Designing a minibinder for a Roadblock/LAMTOR2 domain

An exposed strand edge poses a double chemical problem: its backbone needs hydrogen-bond partners, while the aromatic, aliphatic and charged side chains around it need compatible neighbours. Here the edge belongs to a Roadblock/LAMTOR2 domain-containing protein from Methanonatronarchaeia, and a 73-residue minibinder pairs with it through its first strand.

Target sequence: MNNDSGVQGYGGKGFSEIDSVLDELVEIEGVKACILYRVDGTPISIKLSGEPVGFSRLINWMENEVKYVMNEIQKRDLDSIVFTFNEMTVFFYPSSRSTVLTTVTDKDVHSQLISIESKRVTEIIGDCVR

Starting binder: ESRADNLVAVPLGNDEAIIALIGKDGELTFYRRSPKDDDDDYEVEEIPESEAKKLLEKYGFDFEKTFKDYKKN

In silico complex, binder last:
Amino acid sequence: MNNDSGVQGYGGKGFSEIDSVLDELVEIEGVKACILYRVDGTPISIKLSGEPVGFSRLINWMENEVKYVMNEIQKRDLDSIVFTFNEMTVFFYPSSRSTVLTTVTDKDVHSQLISIESKRVTEIIGDCVR
Amino acid sequence: ESRADNLVAVPLGNDEAIIALIGKDGELTFYRRSPKDDDDDYEVEEIPESEAKKLLEKYGFDFEKTFKDYKKN
């Protein structure tokens, strides 16, 4: 219902385009949230699809995991890291040397679509944040 | 010289997780991630697939279904 975008990353043209492509991702069926993190765990932009149950607890968990995630991506040169829960899936895609795109989804999403669109969005983000 | 495309983590609770590294050839290597005494540190130990399956099933996950999308069949 309310797609509140009250969290500000940074200003300028880059933020506007990042904000727009995250909106595109969060509109995909089954996507509950899209969050762009700096590698230090600081959120740059947060987009939600409705009001997910237990979102505060999920956010706290994600902030604690971002450090581990970025360390593993860099150490192993990974394409992505996926955390699978019983009721949801959390995808981490490196979007630049300094940012990671996080997508929270239901278990029954169209996984190929999520992967394709997330990779497209990370390329756009990478161009914006340099 | 990466040997892996993806890492899949299945949180088990109590800050433990089963980790699967998915190699470029589709081979899975399993680890158990456990908390250390320090806050944000984890201990990671390679485990055989049979142990990973046993742990996942103990915590209510279907091993085959969990990794179906990441295995090369």

All structures and outcomes here are computed predictions, not laboratory measurements. Edits always refer to the binder, and each trial is made from, and compared with, the best design so far.

1. Problem: Binder Pro11, in the first strand, rests against target Phe83 and Phe85. Is S2E/P11A/Y31R/Y70L a gain or a loss for binding? Solution: A predicted loss. Ala11 gains a backbone hydrogen bond to target Thr84 but leaves Phe83, and Arg31 sits near target Arg76. Lost packing and charge repulsion may both contribute.

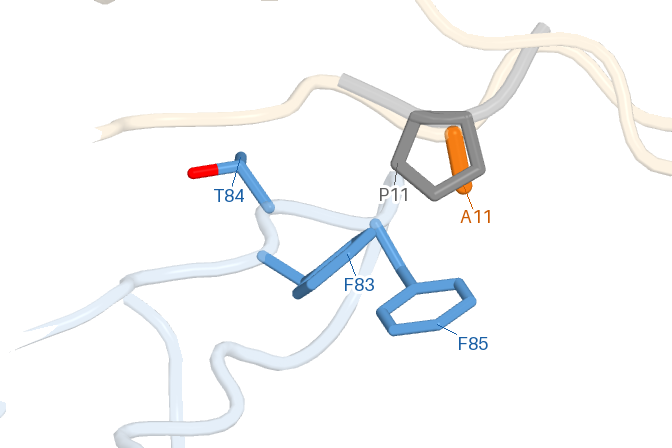
P11A beside target Phe83, Thr84 and Phe85, with the old side chain gray, the new one orange and target residues blue. These views use one predicted model apiece and draw its polar contacts as dashes; the text counts only contacts that most of the models share.

2. Problem: Binder Tyr42, in the fourth strand, hydrogen-bonds to target Glu65 and lies against Tyr68. Is binding better after S2D/A4D/I19V/Y42N, or not? Solution: It is predicted to be worse. Asn42 only grazes target Tyr68 and seems too short to reach Glu65, a plausible cause among these edits.

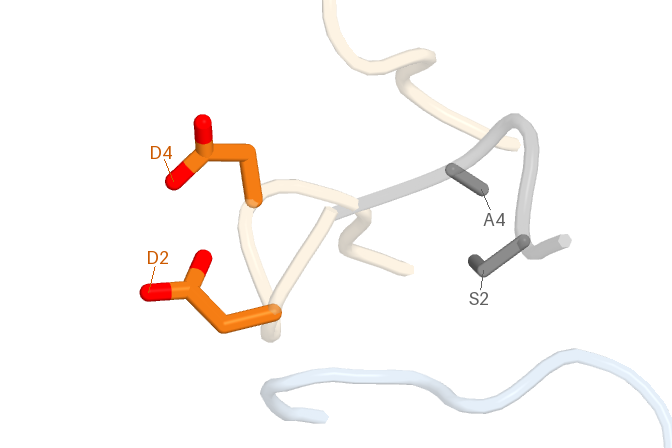
A4D and S2D, with the old binder laid onto the new pose and no target residue close enough to draw.

3. Problem: Binder Leu7, in the first strand, nestles against target Glu72, Leu78 and Ile81. What does L7V do to affinity? Solution: It reduces predicted affinity. Val7 keeps the backbone pairing but loses target Glu72, suggesting that reach matters here.

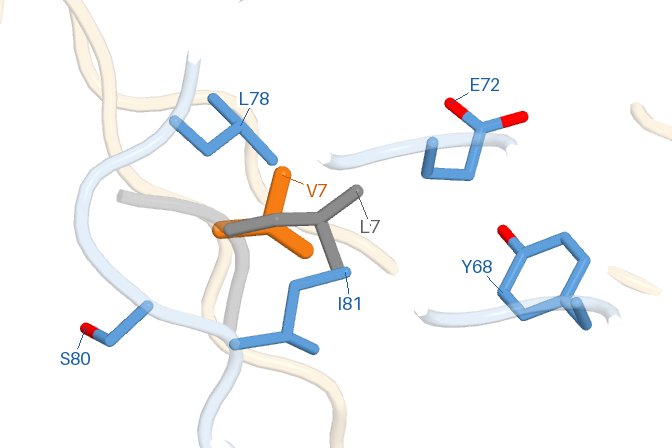
L7V beside target Glu72, Leu78 and Ile81.

4. Problem: Binder Leu7 meets target Leu78 and Ile81, while Leu21, in the binder's second strand, leans on target Arg76. Does L7F/I19M/L21W/Y70E hold the target more tightly? Solution: No, its modelled grip loosens greatly. No reliable pose emerges, so crowding by the larger rings is only a guess.

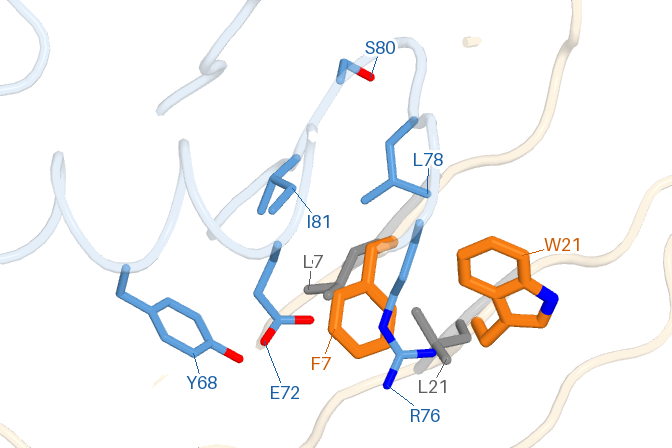
L7F and L21W beside target Arg76, Leu78 and Ile81.

5. Problem: Binder Pro11 touches target Phe83 and Phe85, whereas binder Glu1, Ser2 and Leu28 make no lasting contact. Does E1Q/S2T/P11F/L28M make a weaker binder? Solution: Not weaker but stronger, by prediction, and these edits carry forward. Phe11 meets both target rings and bonds to Thr84 through its backbone, which now has the NH that proline lacks. This probably helps, though no edit is isolated. Elsewhere, binder Asp69 gains a hydrogen bond to target Ser111, while binder Arg33 loses its salt bridge to target Glu65.

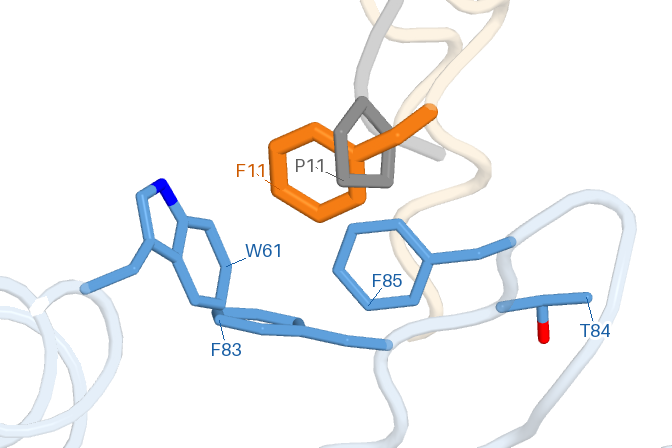
P11F beside target Trp61, Phe83, Thr84 and Phe85.

6. Problem: Binder Asn6 hydrogen-bonds to target Ser80, binder Phe11 meets the aromatic patch, and binder Thr66, in the second helix, has no stable contact. Is N6Q/F11L/D41S/T66F a gain or a loss? Solution: A large predicted loss. Leu11 still covers the patch and Phe66 reaches target Thr84, but binder Phe61 leaves target Phe85 and Asn86. The new ring may displace it.

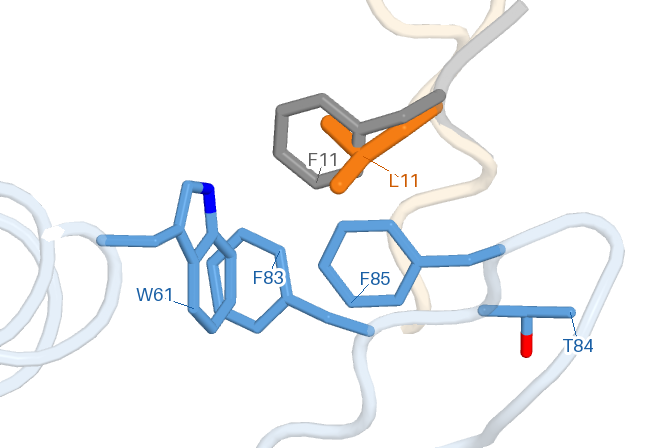
F11L beside target Trp61, Phe83 and Phe85.

7. Problem: Binder Ala9 pairs with the backbone of target Val82 and Thr84 and touches Phe83. Is binding better after A9L, or not? Solution: No, it is computed to be worse. Leu9 has the same partners, so the contacts leave this unexplained.

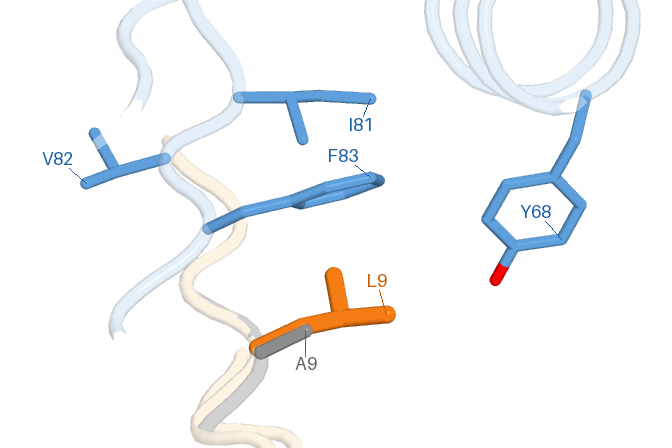
A9L beside target Tyr68, Ile81, Val82 and Phe83.

8. Problem: Binder Phe61, in a loop, lies on target Thr84, Phe85 and Asn86, and binder Phe11 on the aromatic patch. What does N6Q/V8I/F11L/F61L do to affinity? Solution: It lowers expected affinity. Ile8 packs against target Val82 and Leu11 keeps the patch, but Leu61 loses contact. Giving up both rings may be costly, though Ile8 could share the blame.

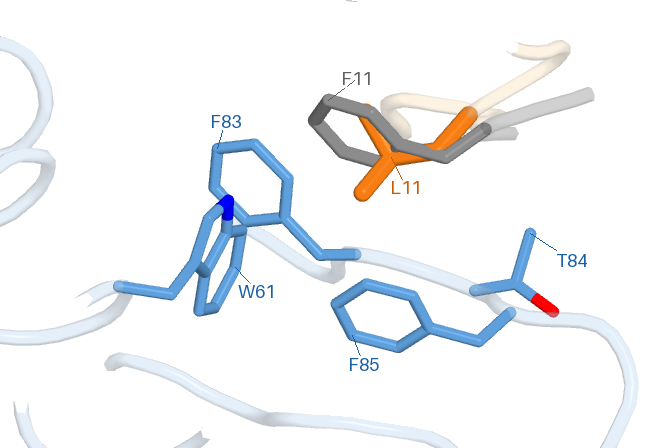
F11L beside target Trp61, Phe83, Thr84 and Phe85.

9. Problem: Binder Phe11, Leu21 and Asp69 meet target Phe83, Arg76 and Ser111, respectively. Does A4M/F11W/L21E/D69Y hold on more tightly? Solution: No, its predicted grip is far looser. Trp11 touches target Trp61, Glu65 and Phe85 but leaves Phe83, and Tyr69 loses the hydrogen bond. Glu21 forms a salt bridge with target Arg76, which may not repay the loss of a hydrophobic side chain.

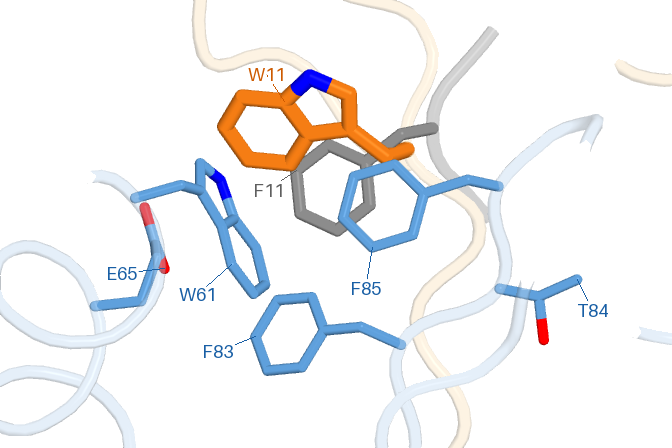
F11W beside target Trp61, Glu65, Phe83 and Phe85.

10. Problem: Binder Leu7 touches target Leu78 and Ile81, while binder Ala9 and Leu21 touch target Phe83 and Arg76, respectively. Does A4D/L7F/A9V/L21A make a weaker binder? Solution: Yes, far weaker in the prediction. The pose is too uncertain to read, though added bulk along the pairing strand may interfere.

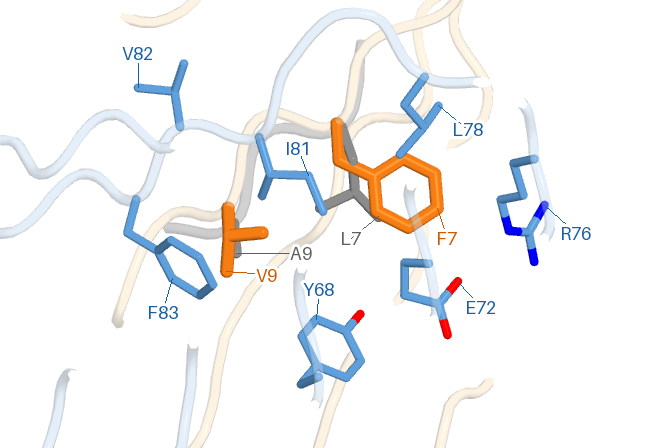
L7F and A9V beside target Leu78, Ile81 and Phe83.

11. Problem: Binder Val8, in the first strand, only brushes target Val82 and Thr84. Is V8M a gain or a loss? Solution: A computed loss. Met8 packs against target Val82, so the contacts do not explain it. Valine's branched side chain may simply support the strand better.

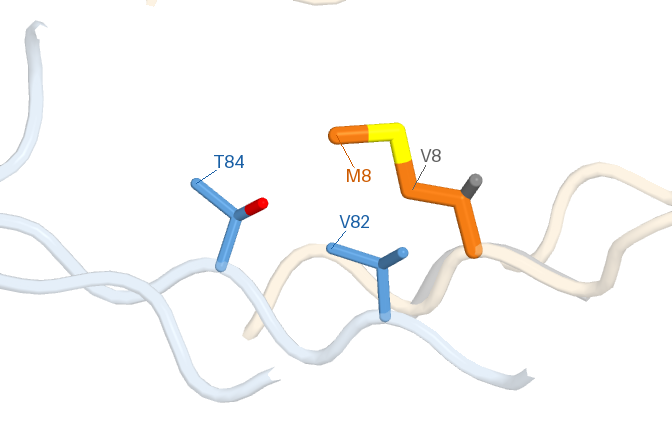
V8M beside target Val82 and Thr84.

12. Problem: Binder Leu7 meets target Leu78 and Ile81, and binder Phe61 covers target Thr84 through Asn86. Is binding better after R3Q/L7M/F61L/Y70Q, or not? Solution: Predicted binding is about unchanged, and the edits are not kept. Flexible Met7 adds target Glu72, while Leu61 loses contact. Gains and losses may cancel.

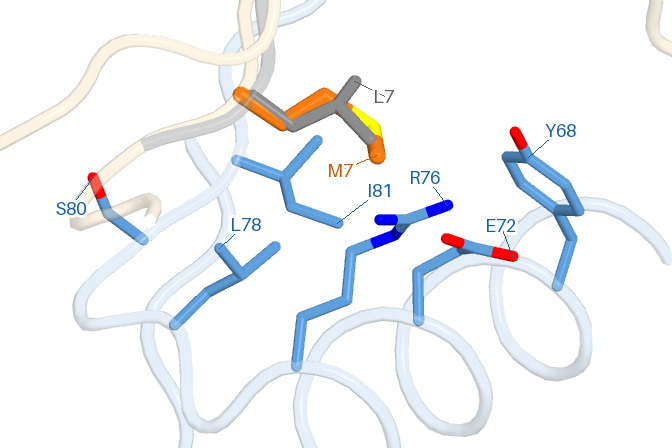
L7M beside target Glu72, Leu78 and Ile81.

13. Problem: Binder Asp5 pairs with the backbone of target Asp79 despite their like charges, binder Val8 skims target Val82, and binder Phe61 covers target Thr84 through Asn86. What does D5N/V8Y/F61Y/Y70K do to affinity? Solution: It reduces modelled affinity. Asn5 removes the repulsion, Tyr8 packs against target Val82, and Tyr61 bonds to the backbone of target Asn86. Replacing Val8, or losing binder Asp69's bond to target Ser111, may outweigh these gains.

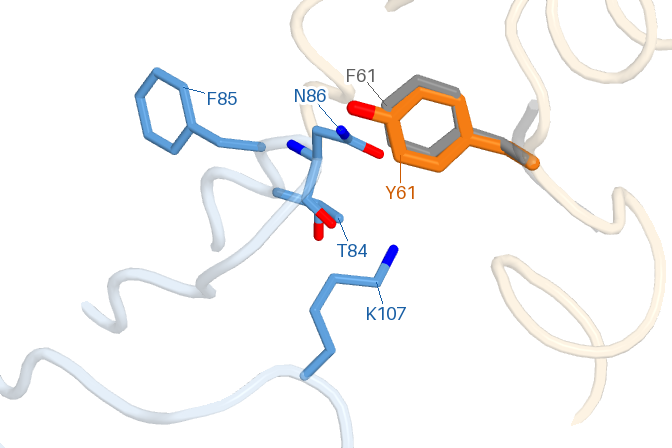
F61Y beside target Thr84, Phe85, Asn86 and Lys107.

14. Problem: Binder Asn6 bonds to target Ser80, binder Val10 grazes target Thr84, and binder Phe11 occupies the aromatic patch. Does N6R/V10L/F11L/T66F hold on more tightly? Solution: No, its computed grip loosens sharply. Arg6 loses the hydrogen bond. Phe66 again meets target Thr84 as binder Phe61 leaves target Asn86, suggesting that the rings compete for space.

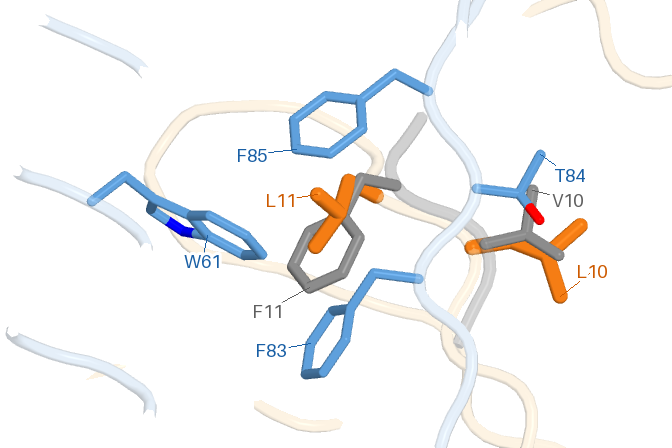
F11L and V10L beside target Trp61, Phe83, Thr84 and Phe85.

15. Problem: Binder Asn6, early in the first strand, hydrogen-bonds to target Ser80. Does N6H make a weaker binder? Solution: In fact it is predicted to be stronger, and the edit carries forward. His6 keeps the same bond, so the contacts do not explain the gain. Its rigid ring may present that bond more favorably.

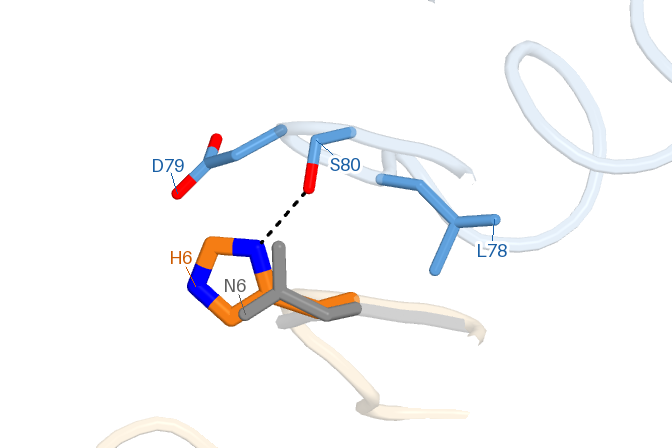
N6H beside target Leu78, Asp79 and Ser80.

16. Problem: Binder Val10 and Phe61 now both touch target Thr84, and binder Phe11 meets target Trp61, Phe83 and Phe85. Is V8T/V10Y/F11L/F61Y a gain or a loss? Solution: A large modelled loss. Without a trustworthy pose, disruption of the pairing strand remains conjecture.

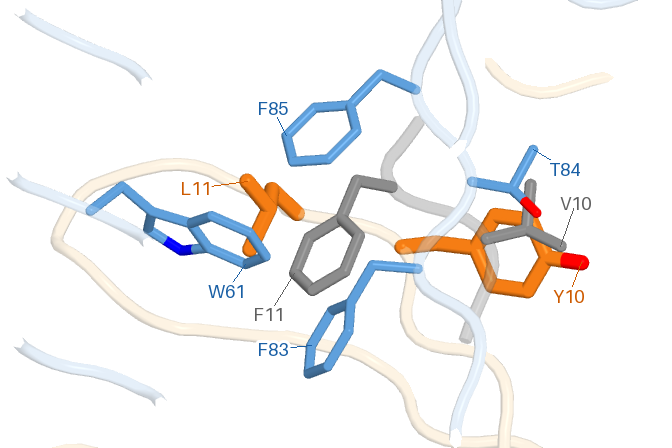
F11L and V10Y beside target Trp61, Phe83, Thr84 and Phe85.

17. Problem: Binder His6 bonds to target Ser80, and binder Phe11 combines aromatic packing with a backbone bond to target Thr84. Is binding better after Q1E/T2S/H6N/F11P, or not? Solution: It is predicted to be far worse. Asn6 keeps its bond, but Pro11 loses target Trp61 and Thr84. These reversions probably undo both earlier gains.

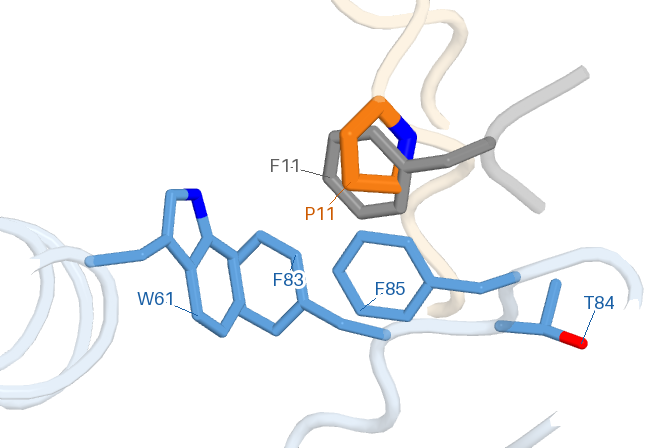
F11P beside target Trp61, Phe83, Thr84 and Phe85.

18. Problem: Binder Leu7 touches target Leu78 and Ile81, binder Leu21 touches target Arg76, and binder Asp69 meets target Ser111 and Gln112. What does L7F/L21V/D69I/Y70F do to affinity? Solution: It greatly reduces predicted affinity. Phe7 keeps its partners, but Val21 scarcely reaches target Arg76, and the Ile69 side chain cannot hydrogen-bond. Either loss, or the bulk of Phe7, could be responsible.

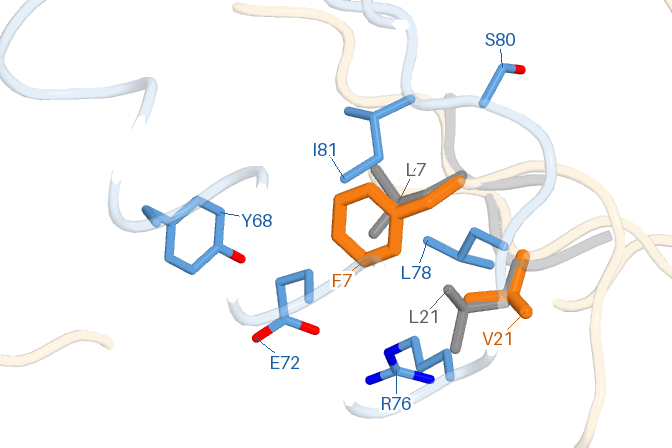
L7F and L21V beside target Arg76, Leu78 and Ile81.

19. Problem: Binder Gly13, Tyr59 and the fourth-strand pair Val44 and Glu45 make no lasting target contact. Does G13P/V44Q/E45V/Y59N hold on more tightly? Solution: Yes, by prediction, and the edits are kept. Gln44 hydrogen-bonds to and packs against target Tyr68, while binder Arg33 and Tyr42 regain their bonds to target Glu65. This polar network plausibly helps, though no single edit can be credited.

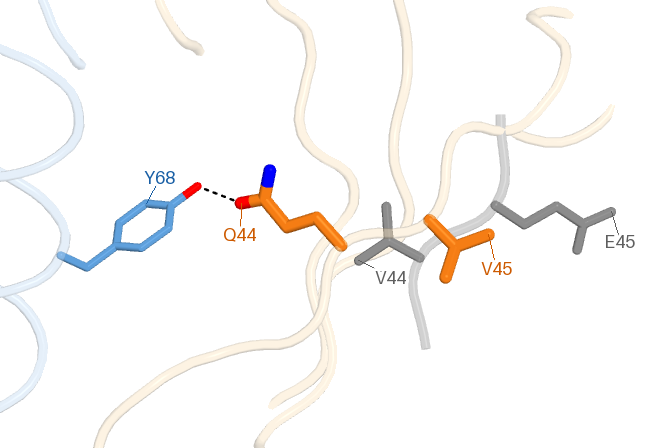
V44Q and E45V beside target Tyr68.

The best design overall combines the edits of trials 5, 15 and 19 and is predicted to bind far better than the start.

Final binder: QTRADHLVAVFLPNDEAIIALIGKDGEMTFYRRSPKDDDDDYEQVEIPESEAKKLLEKNGFDFEKTFKDYKKN

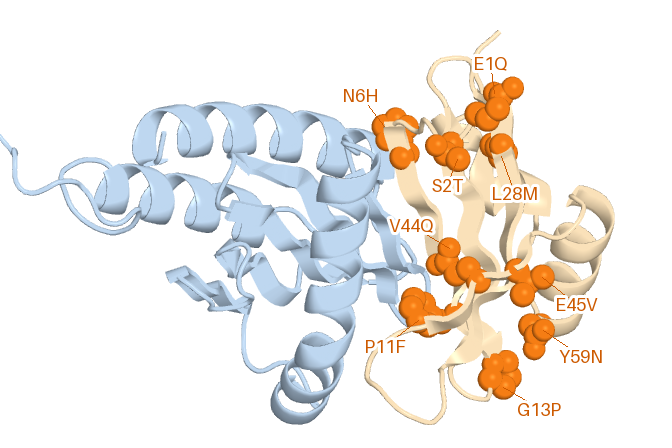
The whole final complex, with the target pale blue, the binder pale orange and side chains that differ from the start as orange spheres.

The predictions favor a binder strand whose positions 5, 7, 9 and 11 pair with the target backbone between Asp79 and Thr84. Along it they favor histidine at 6 for target Ser80, leucine or perhaps methionine at 7 for target Leu78 and Ile81, valine at 8, small alanine at 9, and phenylalanine at 11 for target Trp61, Phe83 and Phe85. Around that strand, binder Leu21 leans on target Arg76, and binder Arg33, Tyr42 and Gln44 supply charged and polar partners for target Glu65 and Tyr68. Binder Phe61 and Asp69 add contacts, although one variant loses both sets at little net predicted cost.

Single edits argue against shortening binder Leu7 or enlarging Val8 or Ala9. The predictions also disfavor phenylalanine at binder position 7 or 66 and the tested replacements of Phe11 and Leu21, though that evidence comes only from combined edits.